Side-chain chemistry at a minibinder interface with glutaredoxin

A surface that mixes exposed tyrosines, prolines and charged groups poses a double problem: a binder must cover the rings while replacing the water it strips from the polar atoms. The site considered here, on a glutaredoxin from Eubacteriales, is such a surface, formed largely by loops.

Target sequence: MEIILFEYPGCPYCRQAERIIKQLKEEHPEYQNIEITVIDEVEHPEIADQYQYYYTPCFFKDRTKLYEADPSWSEGEVKEKLNRMFQELAK

Starting minibinder, 91 residues: GIYLITIYIDGEPVLSIEVRAYTAPEIRAAGREARRELREIFGARSEDREFAFNALYNDIIGALKNRAEDVAFEAALDEDTTVKIRIRRLQ

Backbone model:
Amino acid sequence: MEIILFEYPGCPYCRQAERIIKQLKEEHPEYQNIEITVIDEVEHPEIADQYQYYYTPCFFKDRTKLYEADPSWSEGEVKEKLNRMFQELAK
Amino acid sequence: GIYLITIYIDGEPVLSIEVRAYTAPEIRAAGREARRELREIFGARSEDREFAFNALYNDIIGALKNRAEDVAFEAALDEDTTVKIRIRRLQ
């Protein structure tokens, strides 16, 4: 699977998502086989600039955006949306 | 659009940068430029300052994404230091 995650150092939404993803993988063993390539958008702007997104974390499969952080979401909304993404990827 | 981002200390403008912000990559680059200037001015000497710089970064991204005409954001860097960022659309 070619799943890309864009982030930057110290991103609070990225830390939140990391914690939630750990929870989801513990709750759903079928998610543990999903491999994600992490790209630091500050270290690799030449890669990140090829993609259309504003907020991190932002997940893509190829060039299709799967998830983009939104400052207005509650933690519960984040978990629900990340779970939906992982459900689709596990199919 | 073309924007002027001005950084203030104690009500005095200390730096202005003109940024190009038409596309999502350009908006992120503008935010990173402003964040880099904040680190240059104040130093990234604590986790609290890095948290504040990243919060201002997200505010800048939001303002540029939403095509704000003239907005300002403030963050406390410590008990004695407050920074203000003004974002004004030039074009």
């Amino acid at each position: 699977m070619e799943i890309i995650l864009f982030e930057y150092p110290g991103c609070p939404y990225c830390r939140q998502a990391e914690r939630i993803i750990k929870q989801l993988k513990e709750e759903h063993p079928e998610y543990q086989n999903i491999e994600i390539t992490v790209i630091d958008e500050v270290e690799h702007p030449e890669i990140a600039d090829q993609y259309q997104y504003y907020y991190t974390p932002c997940f893509f499969k190829d060039r299709t955006k799967l998830y983009e952080a939104d400052p207005s979401w509650s933690e519960g909304e984040v978990k629900e949306k990340l779970n939906r993404m992982f459900q689709e990827l596990a199919k | 659009g073309i924007y002027l981002i001005t950084i203030y200390i104690d009500g005095e403008p200390v730096l202005s940068i003109e940024v190009r912000a038409y596309t999502a990559p350009e908006i992120r680059a503008a935010g990173r430029e402003a964040r880099r200037e904040l680190r240059e001015i104040f130093g990234a000497r604590s986790e609290d300052r890095e948290f504040a710089f990243n919060a201002l970064y997200n505010d800048i991204i939001g303002a540029l994404k939403n095509r704000a005409e003239d907005v300002a954001f403030e963050a406390a860097l410590d008990e004695d230091t407050t920074v203000k960022i003004r974002i004004r659309r030039l074009q």

The binder meets the target with two helices. All structures are computed, and every binding outcome is inferred from them rather than measured. Each design is built from the best design so far and compared with it, and its mutations are carried forward only where stated.

(1) A55E places a carboxylate on the binder's second helix, where Ala55 makes no consistent target contact. The design ranks higher, and the mutation is kept. Glu55 grazes target Tyr13, while the binder's Gly62 gains a backbone hydrogen bond to target Tyr55, so the benefit may come partly from a better-seated helix.

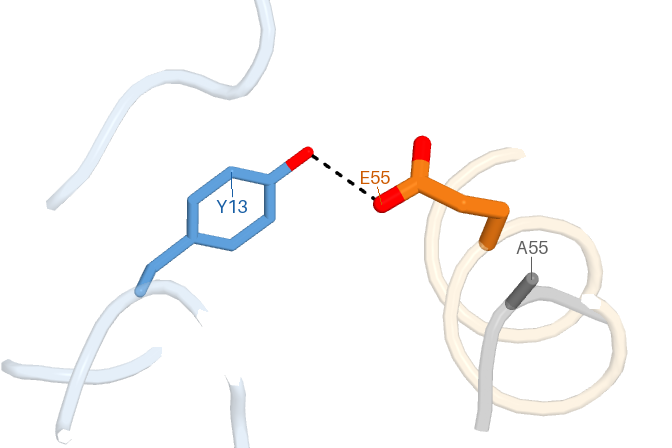
A55E beside target Tyr13, with the old side chain gray, the new one orange and target residues blue, as in all close-ups. Each close-up shows one of several predicted models, with close polar atoms joined by dashes; only those that persist from model to model count as bonds in the text.

(2) R28L alters the first helix, where Arg28 forms salt bridges with target Glu41 and Asp49, hydrogen-bonds to the target backbone at Ala48 and Tyr53, and lies against that tyrosine. The mutation is predicted to diminish binding severely. No reliable bound arrangement emerges, probably because leucine offers neither charge nor side-chain hydrogen-bond donors.

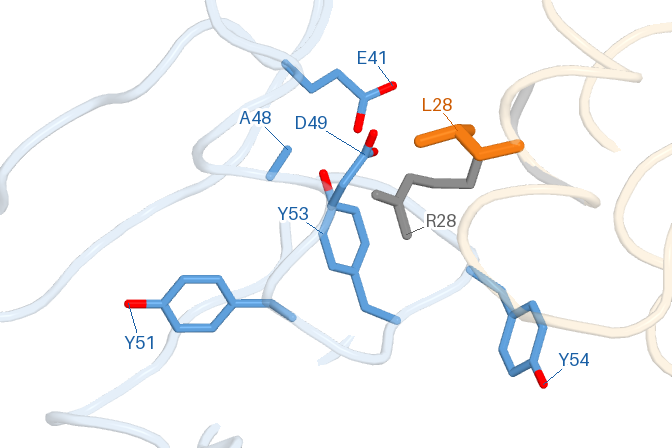
R28L overlaid on the earlier pose, near target Glu41, Ala48, Asp49 and Tyr53.

(3) R35Q/F51Y replaces Arg35, which rests on target Tyr8, and Phe51, which covers target Pro12. The pair underperforms in silico. Both new side chains make only glancing contact, and the binder's Gly62 loses its hydrogen bond, although its Arg32 gains a salt bridge to target Glu41. Looser packing may be responsible, but neither mutation can be singled out.

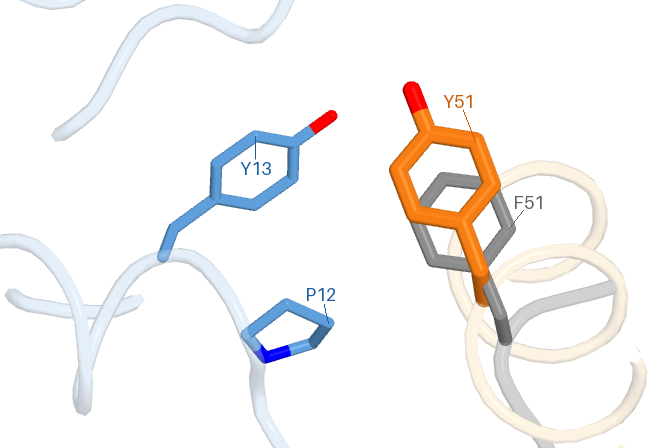
F51Y with target Pro12 and Tyr13.

(4) P25V exchanges a first-helix proline that sits against target Asp49. This design ranks lower. Valine touches the same residue, so the contacts do not explain the difference.

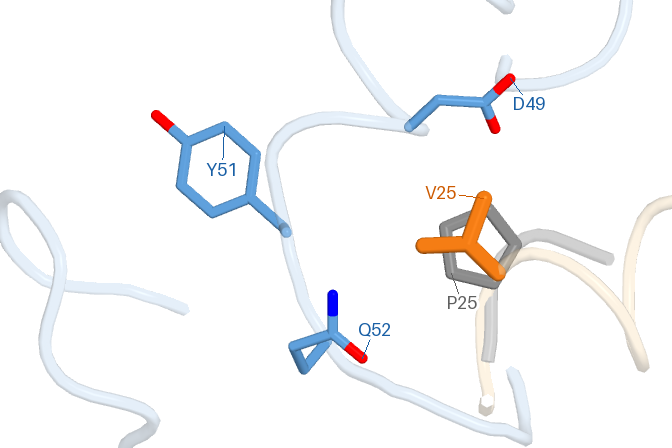
P25V with target Asp49, Tyr51 and Gln52.

(5) E55R/I61V reverses the charge beside target Tyr13 and shortens the isoleucine lying on target Tyr54 and Tyr55. Together they are predicted to impair binding greatly. Arg55 meets target Pro12, Val61 scarcely reaches target Tyr54, and among other shifts the binder's Arg28 loses its salt bridge to target Glu41. The whole interface appears displaced, through either mutation or both.

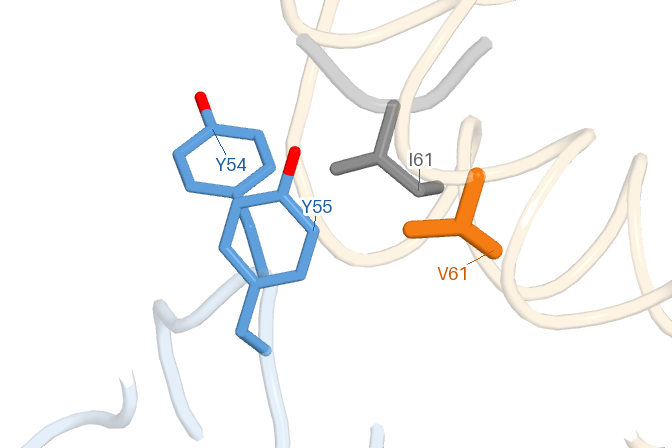
I61V with target Tyr54 and Tyr55.

(6) P25Y/R28K changes both the proline against target Asp49 and the arginine bridging target Glu41 and Asp49. The design ranks far lower, and its placement on the target is uncertain. Lysine keeps the charge but may not reproduce the planar donor array of a guanidinium group; the bulky tyrosine could also interfere.

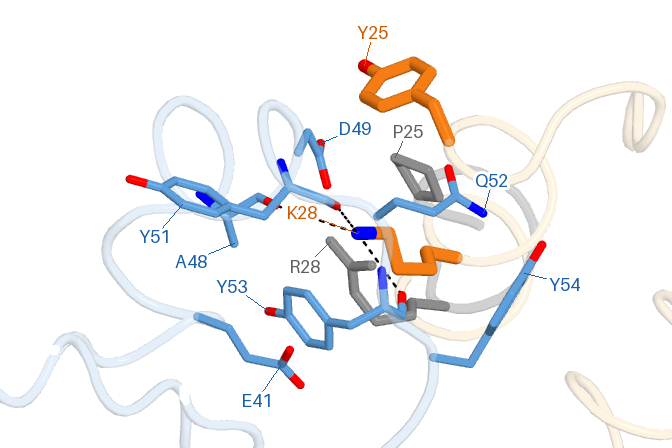
P25Y/R28K with target Glu41, Asp49, Gln52 and Tyr53.

(7) F51L/N58A trims Phe51, which contacts target Pro12, and Asn58, which skims target Tyr13 and Tyr55. It underperforms in silico by a wide margin. Leu51 has no persistent partner and Ala58 remains in marginal contact, suggesting that the second helix now covers too little of the target.

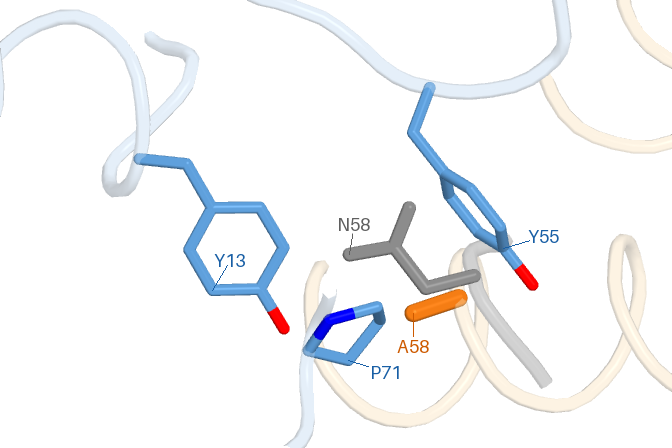
N58A with target Tyr13, Tyr55 and Pro71.

(8) A24R/K65E mutates Ala24, tucked against target Gln52 and Tyr54, and Lys65, which lies along the same tyrosine. The combination is predicted to diminish binding sharply. No dependable complex is obtained, which could reflect crowding by arginine, the charge reversal, or both.

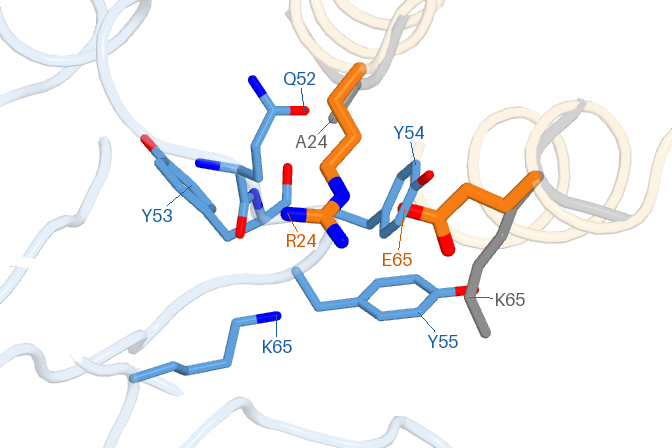
A24R/K65E overlaid on the earlier pose, near target Gln52, Tyr53, Tyr54 and Tyr55.

(9) K65E alone replaces the lysine on target Tyr54. It ranks far lower and gives no well-defined complex, so this mutation suffices for a large loss. Glutamate probably brings negative charge to an aromatic ring better served by a long, cationic side chain.

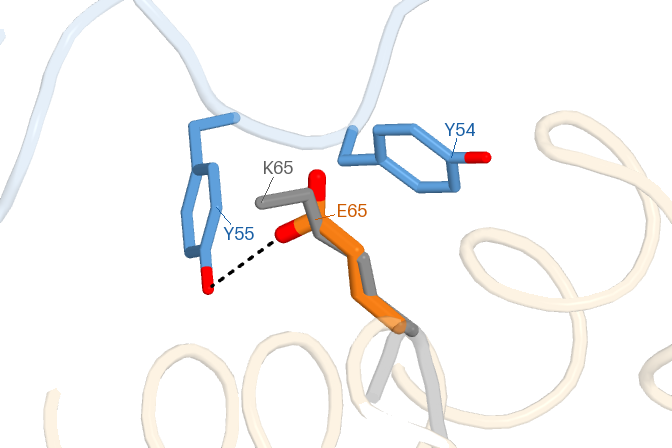
K65E with target Tyr54 and Tyr55.

(10) F51D swaps the ring on target Pro12 for a small acid. The mutation is predicted to boost binding and is carried forward with A55E. Asp51 forms a salt bridge with target Arg15, a pairing apparently worth more here than the nonpolar contact it replaces.

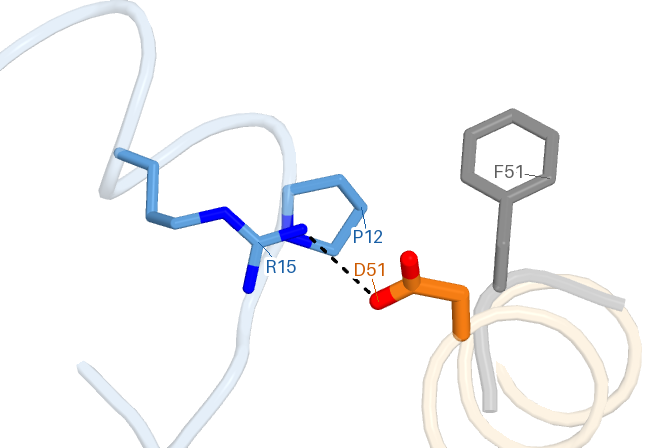
F51D with target Pro12 and Arg15.

(11) N58F introduces a ring where Asn58 lightly touches target Tyr8, Pro12, Tyr13 and Tyr55. The ranking is essentially unchanged, and asparagine stays. Phe58 nestles among target Tyr8, Cys11, Tyr13, Tyr55 and Pro71, but the binder's Tyr57 loses its hydrogen bond to target Glu41. Gains and losses may cancel.

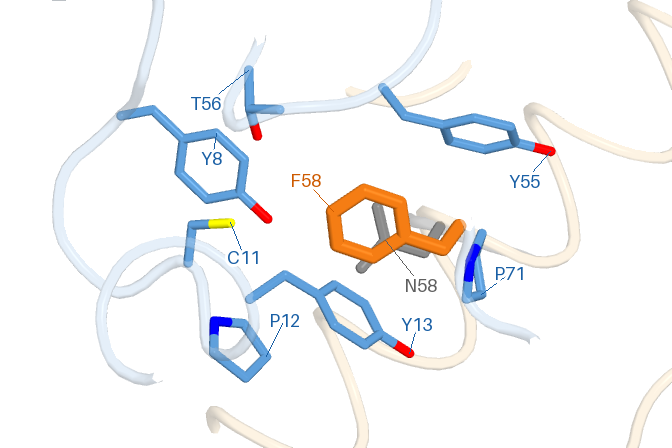
N58F among target Tyr8, Cys11, Tyr13, Tyr55 and Pro71.

(12) R35M/I61L changes the arginine on target Tyr8 and the isoleucine on target Tyr54 and Tyr55. This design underperforms heavily in silico. Met35 disengages, Leu61 merely brushes target Glu41, and the salt bridges from binder Arg28 to target Glu41 and binder Asp51 to target Arg15 disappear. A similar rearrangement accompanies I61V in design 5, hinting that isoleucine's shape matters, though neither design isolates it.

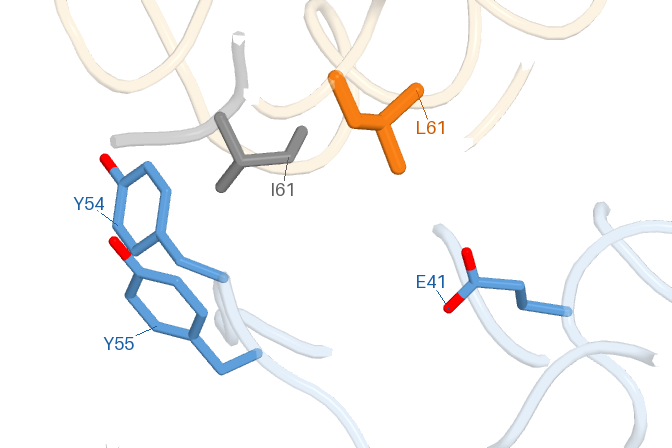
I61L with target Glu41, Tyr54 and Tyr55.

(13) Y57R replaces a second-helix tyrosine that leans on target Tyr8 and hydrogen-bonds to target Glu41. Binding is predicted to be strongly impaired. Arg57 keeps both partners, now with a salt bridge to the glutamate, while the binder's Arg35 leaves target Tyr8. Repulsion between the arginines is conceivable, but the contacts hardly account for so large a drop.

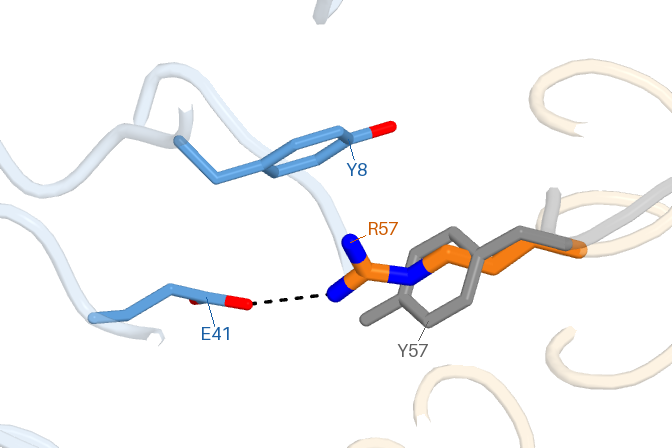
Y57R with target Tyr8 and Glu41.

(14) G62K adds a side chain to Gly62, whose backbone hydrogen-bonds to target Tyr55. The result ranks lower. Lys62 loses that bond and only grazes the tyrosine, suggesting that glycine allows a closer approach.

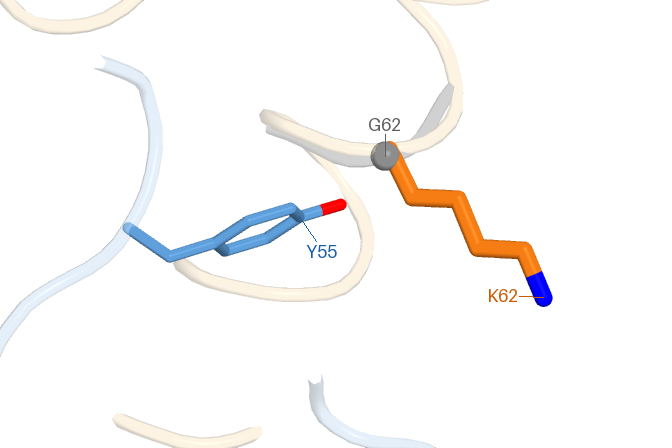
G62K with target Tyr55.

(15) R32L/N58K alters two lightly engaged residues: Arg32, near target Glu41, Val42, Pro45 and Asp49, and Asn58, near target Tyr8, Pro12, Tyr13 and Tyr55. The pair is predicted to diminish binding greatly, and no convincing docked structure results. Removing a cation near the acids could be costly, as could burying one among the rings.

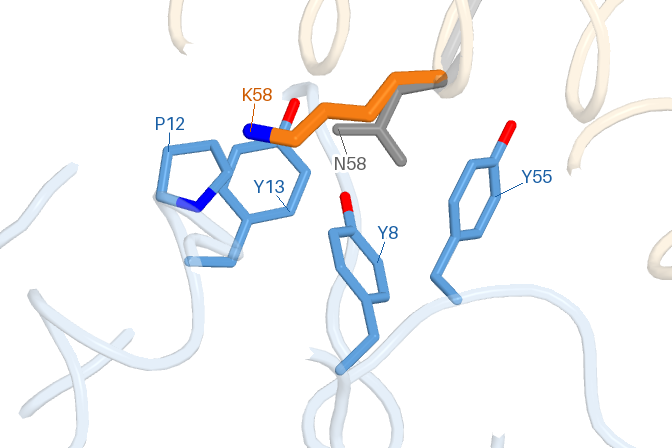
N58K overlaid on the earlier pose, near target Tyr8, Pro12, Tyr13 and Tyr55.

(16) A24N enlarges Ala24, which in the best design so far fits against target Tyr53 and Tyr54. It ranks much lower. The binder cannot be placed reliably, perhaps because this snug position has no room for a polar amide.

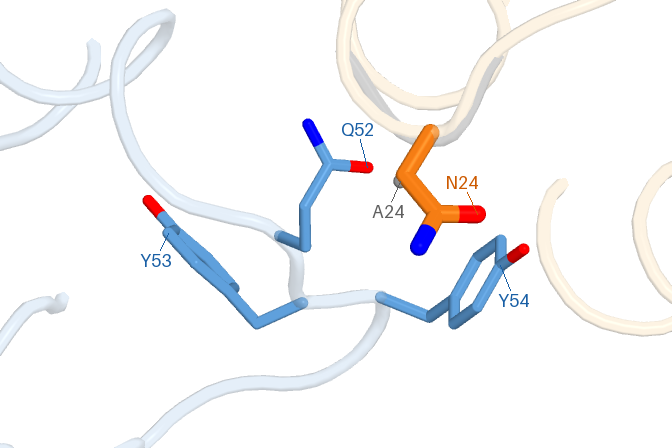
A24N overlaid on the earlier pose, near target Gln52, Tyr53 and Tyr54.

(17) R28E reverses the charge of the arginine that engages target Glu41, Asp49 and the nearby backbone and tyrosines. The design underperforms drastically in silico, with no trustworthy binding mode. Glutamate presumably repels the acids and cannot donate hydrogen bonds to the backbone carbonyls.

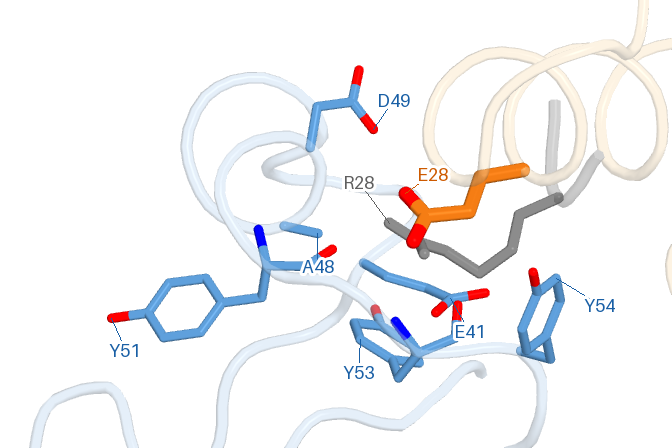
R28E overlaid on the earlier pose, near target Glu41, Ala48, Asp49 and Tyr53.

(18) K65M substitutes an uncharged chain of similar length for the lysine on target Tyr54. The mutation is predicted to impair binding substantially, even though Met65 contacts target Tyr54 and Tyr55. Taken with K65E, this suggests that the positive charge matters beyond packing alone.

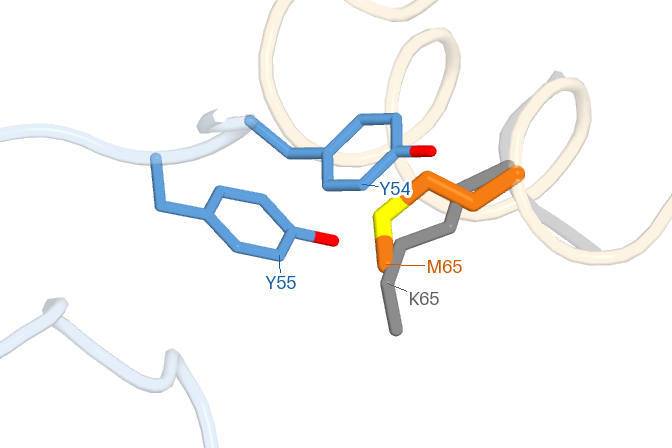
K65M with target Tyr54 and Tyr55.

(19) N54S/Y57R changes two residues that lie against target Tyr8: Asn54, which hydrogen-bonds to the backbone of target Gly10, and Tyr57, which hydrogen-bonds to target Glu41. The pair outperforms the best design so far in silico and is kept. Ser54 retains the backbone bond, hydrogen-bonds to target Tyr8 and contacts target Pro12, while Arg57 rests on target Tyr8 and pairs with target Glu41. Since Y57R alone ranks far lower, the smaller serine may let the helix settle in a way that accommodates arginine. N54S is not tested by itself.

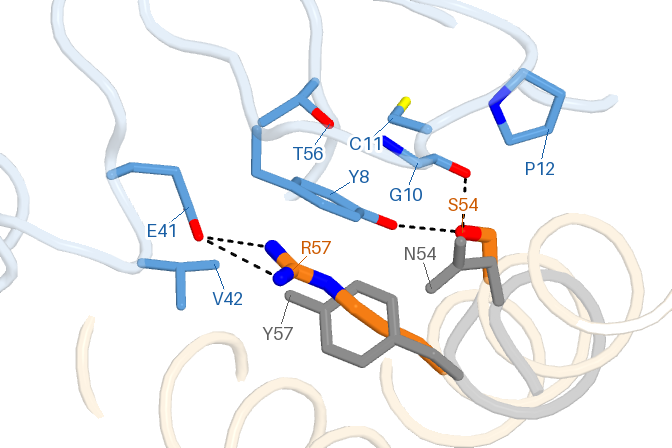
N54S/Y57R with target Tyr8, Gly10, Pro12 and Glu41.

The best design overall is design 19, which carries F51D/N54S/A55E/Y57R. It ranks far higher than the starting design, and its interface is predicted with confidence.

Final sequence: GIYLITIYIDGEPVLSIEVRAYTAPEIRAAGREARRELREIFGARSEDREDAFSELRNDIIGALKNRAEDVAFEAALDEDTTVKIRIRRLQ

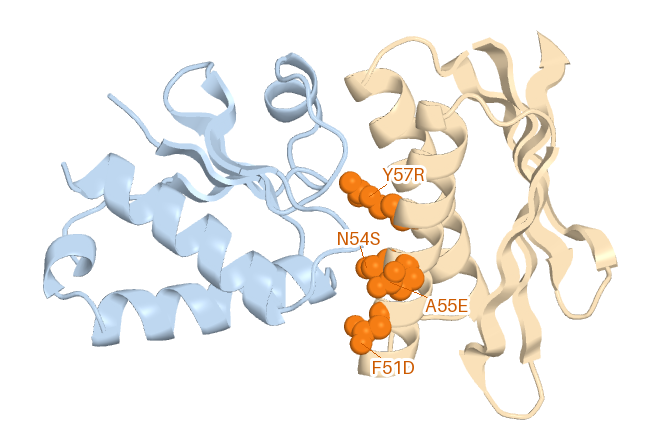
The final complex, with the target pale blue, the binder pale orange and side chains that differ from the start as orange spheres.

On the binder's first helix, the predictions favor arginine at position 28, where it can engage target Glu41, Asp49 and the adjoining backbone together. They also favor the compact Ala24 and Pro25 beside it. Arg35 on target Tyr8 appears worth keeping, although it is changed only alongside other residues.

On the second helix, they favor acids at positions 51 and 55, facing target Arg15 and Tyr13, and Ser54 together with Arg57 around target Tyr8 and Glu41. Target Tyr54 and Tyr55 seem best served by the binder's branched Ile61, unobstructed Gly62 and cationic Lys65. Binder position 58 accepts asparagine or phenylalanine about equally.

The changes to avoid, by the same predictions, are replacing the binder's Arg28, removing the positive charge at 65, adding bulk at 24 or 62, and introducing Arg57 while Asn54 remains. A new salt bridge or broader packing does not by itself raise predicted binding, and seems to help only when the surrounding interface can accommodate it.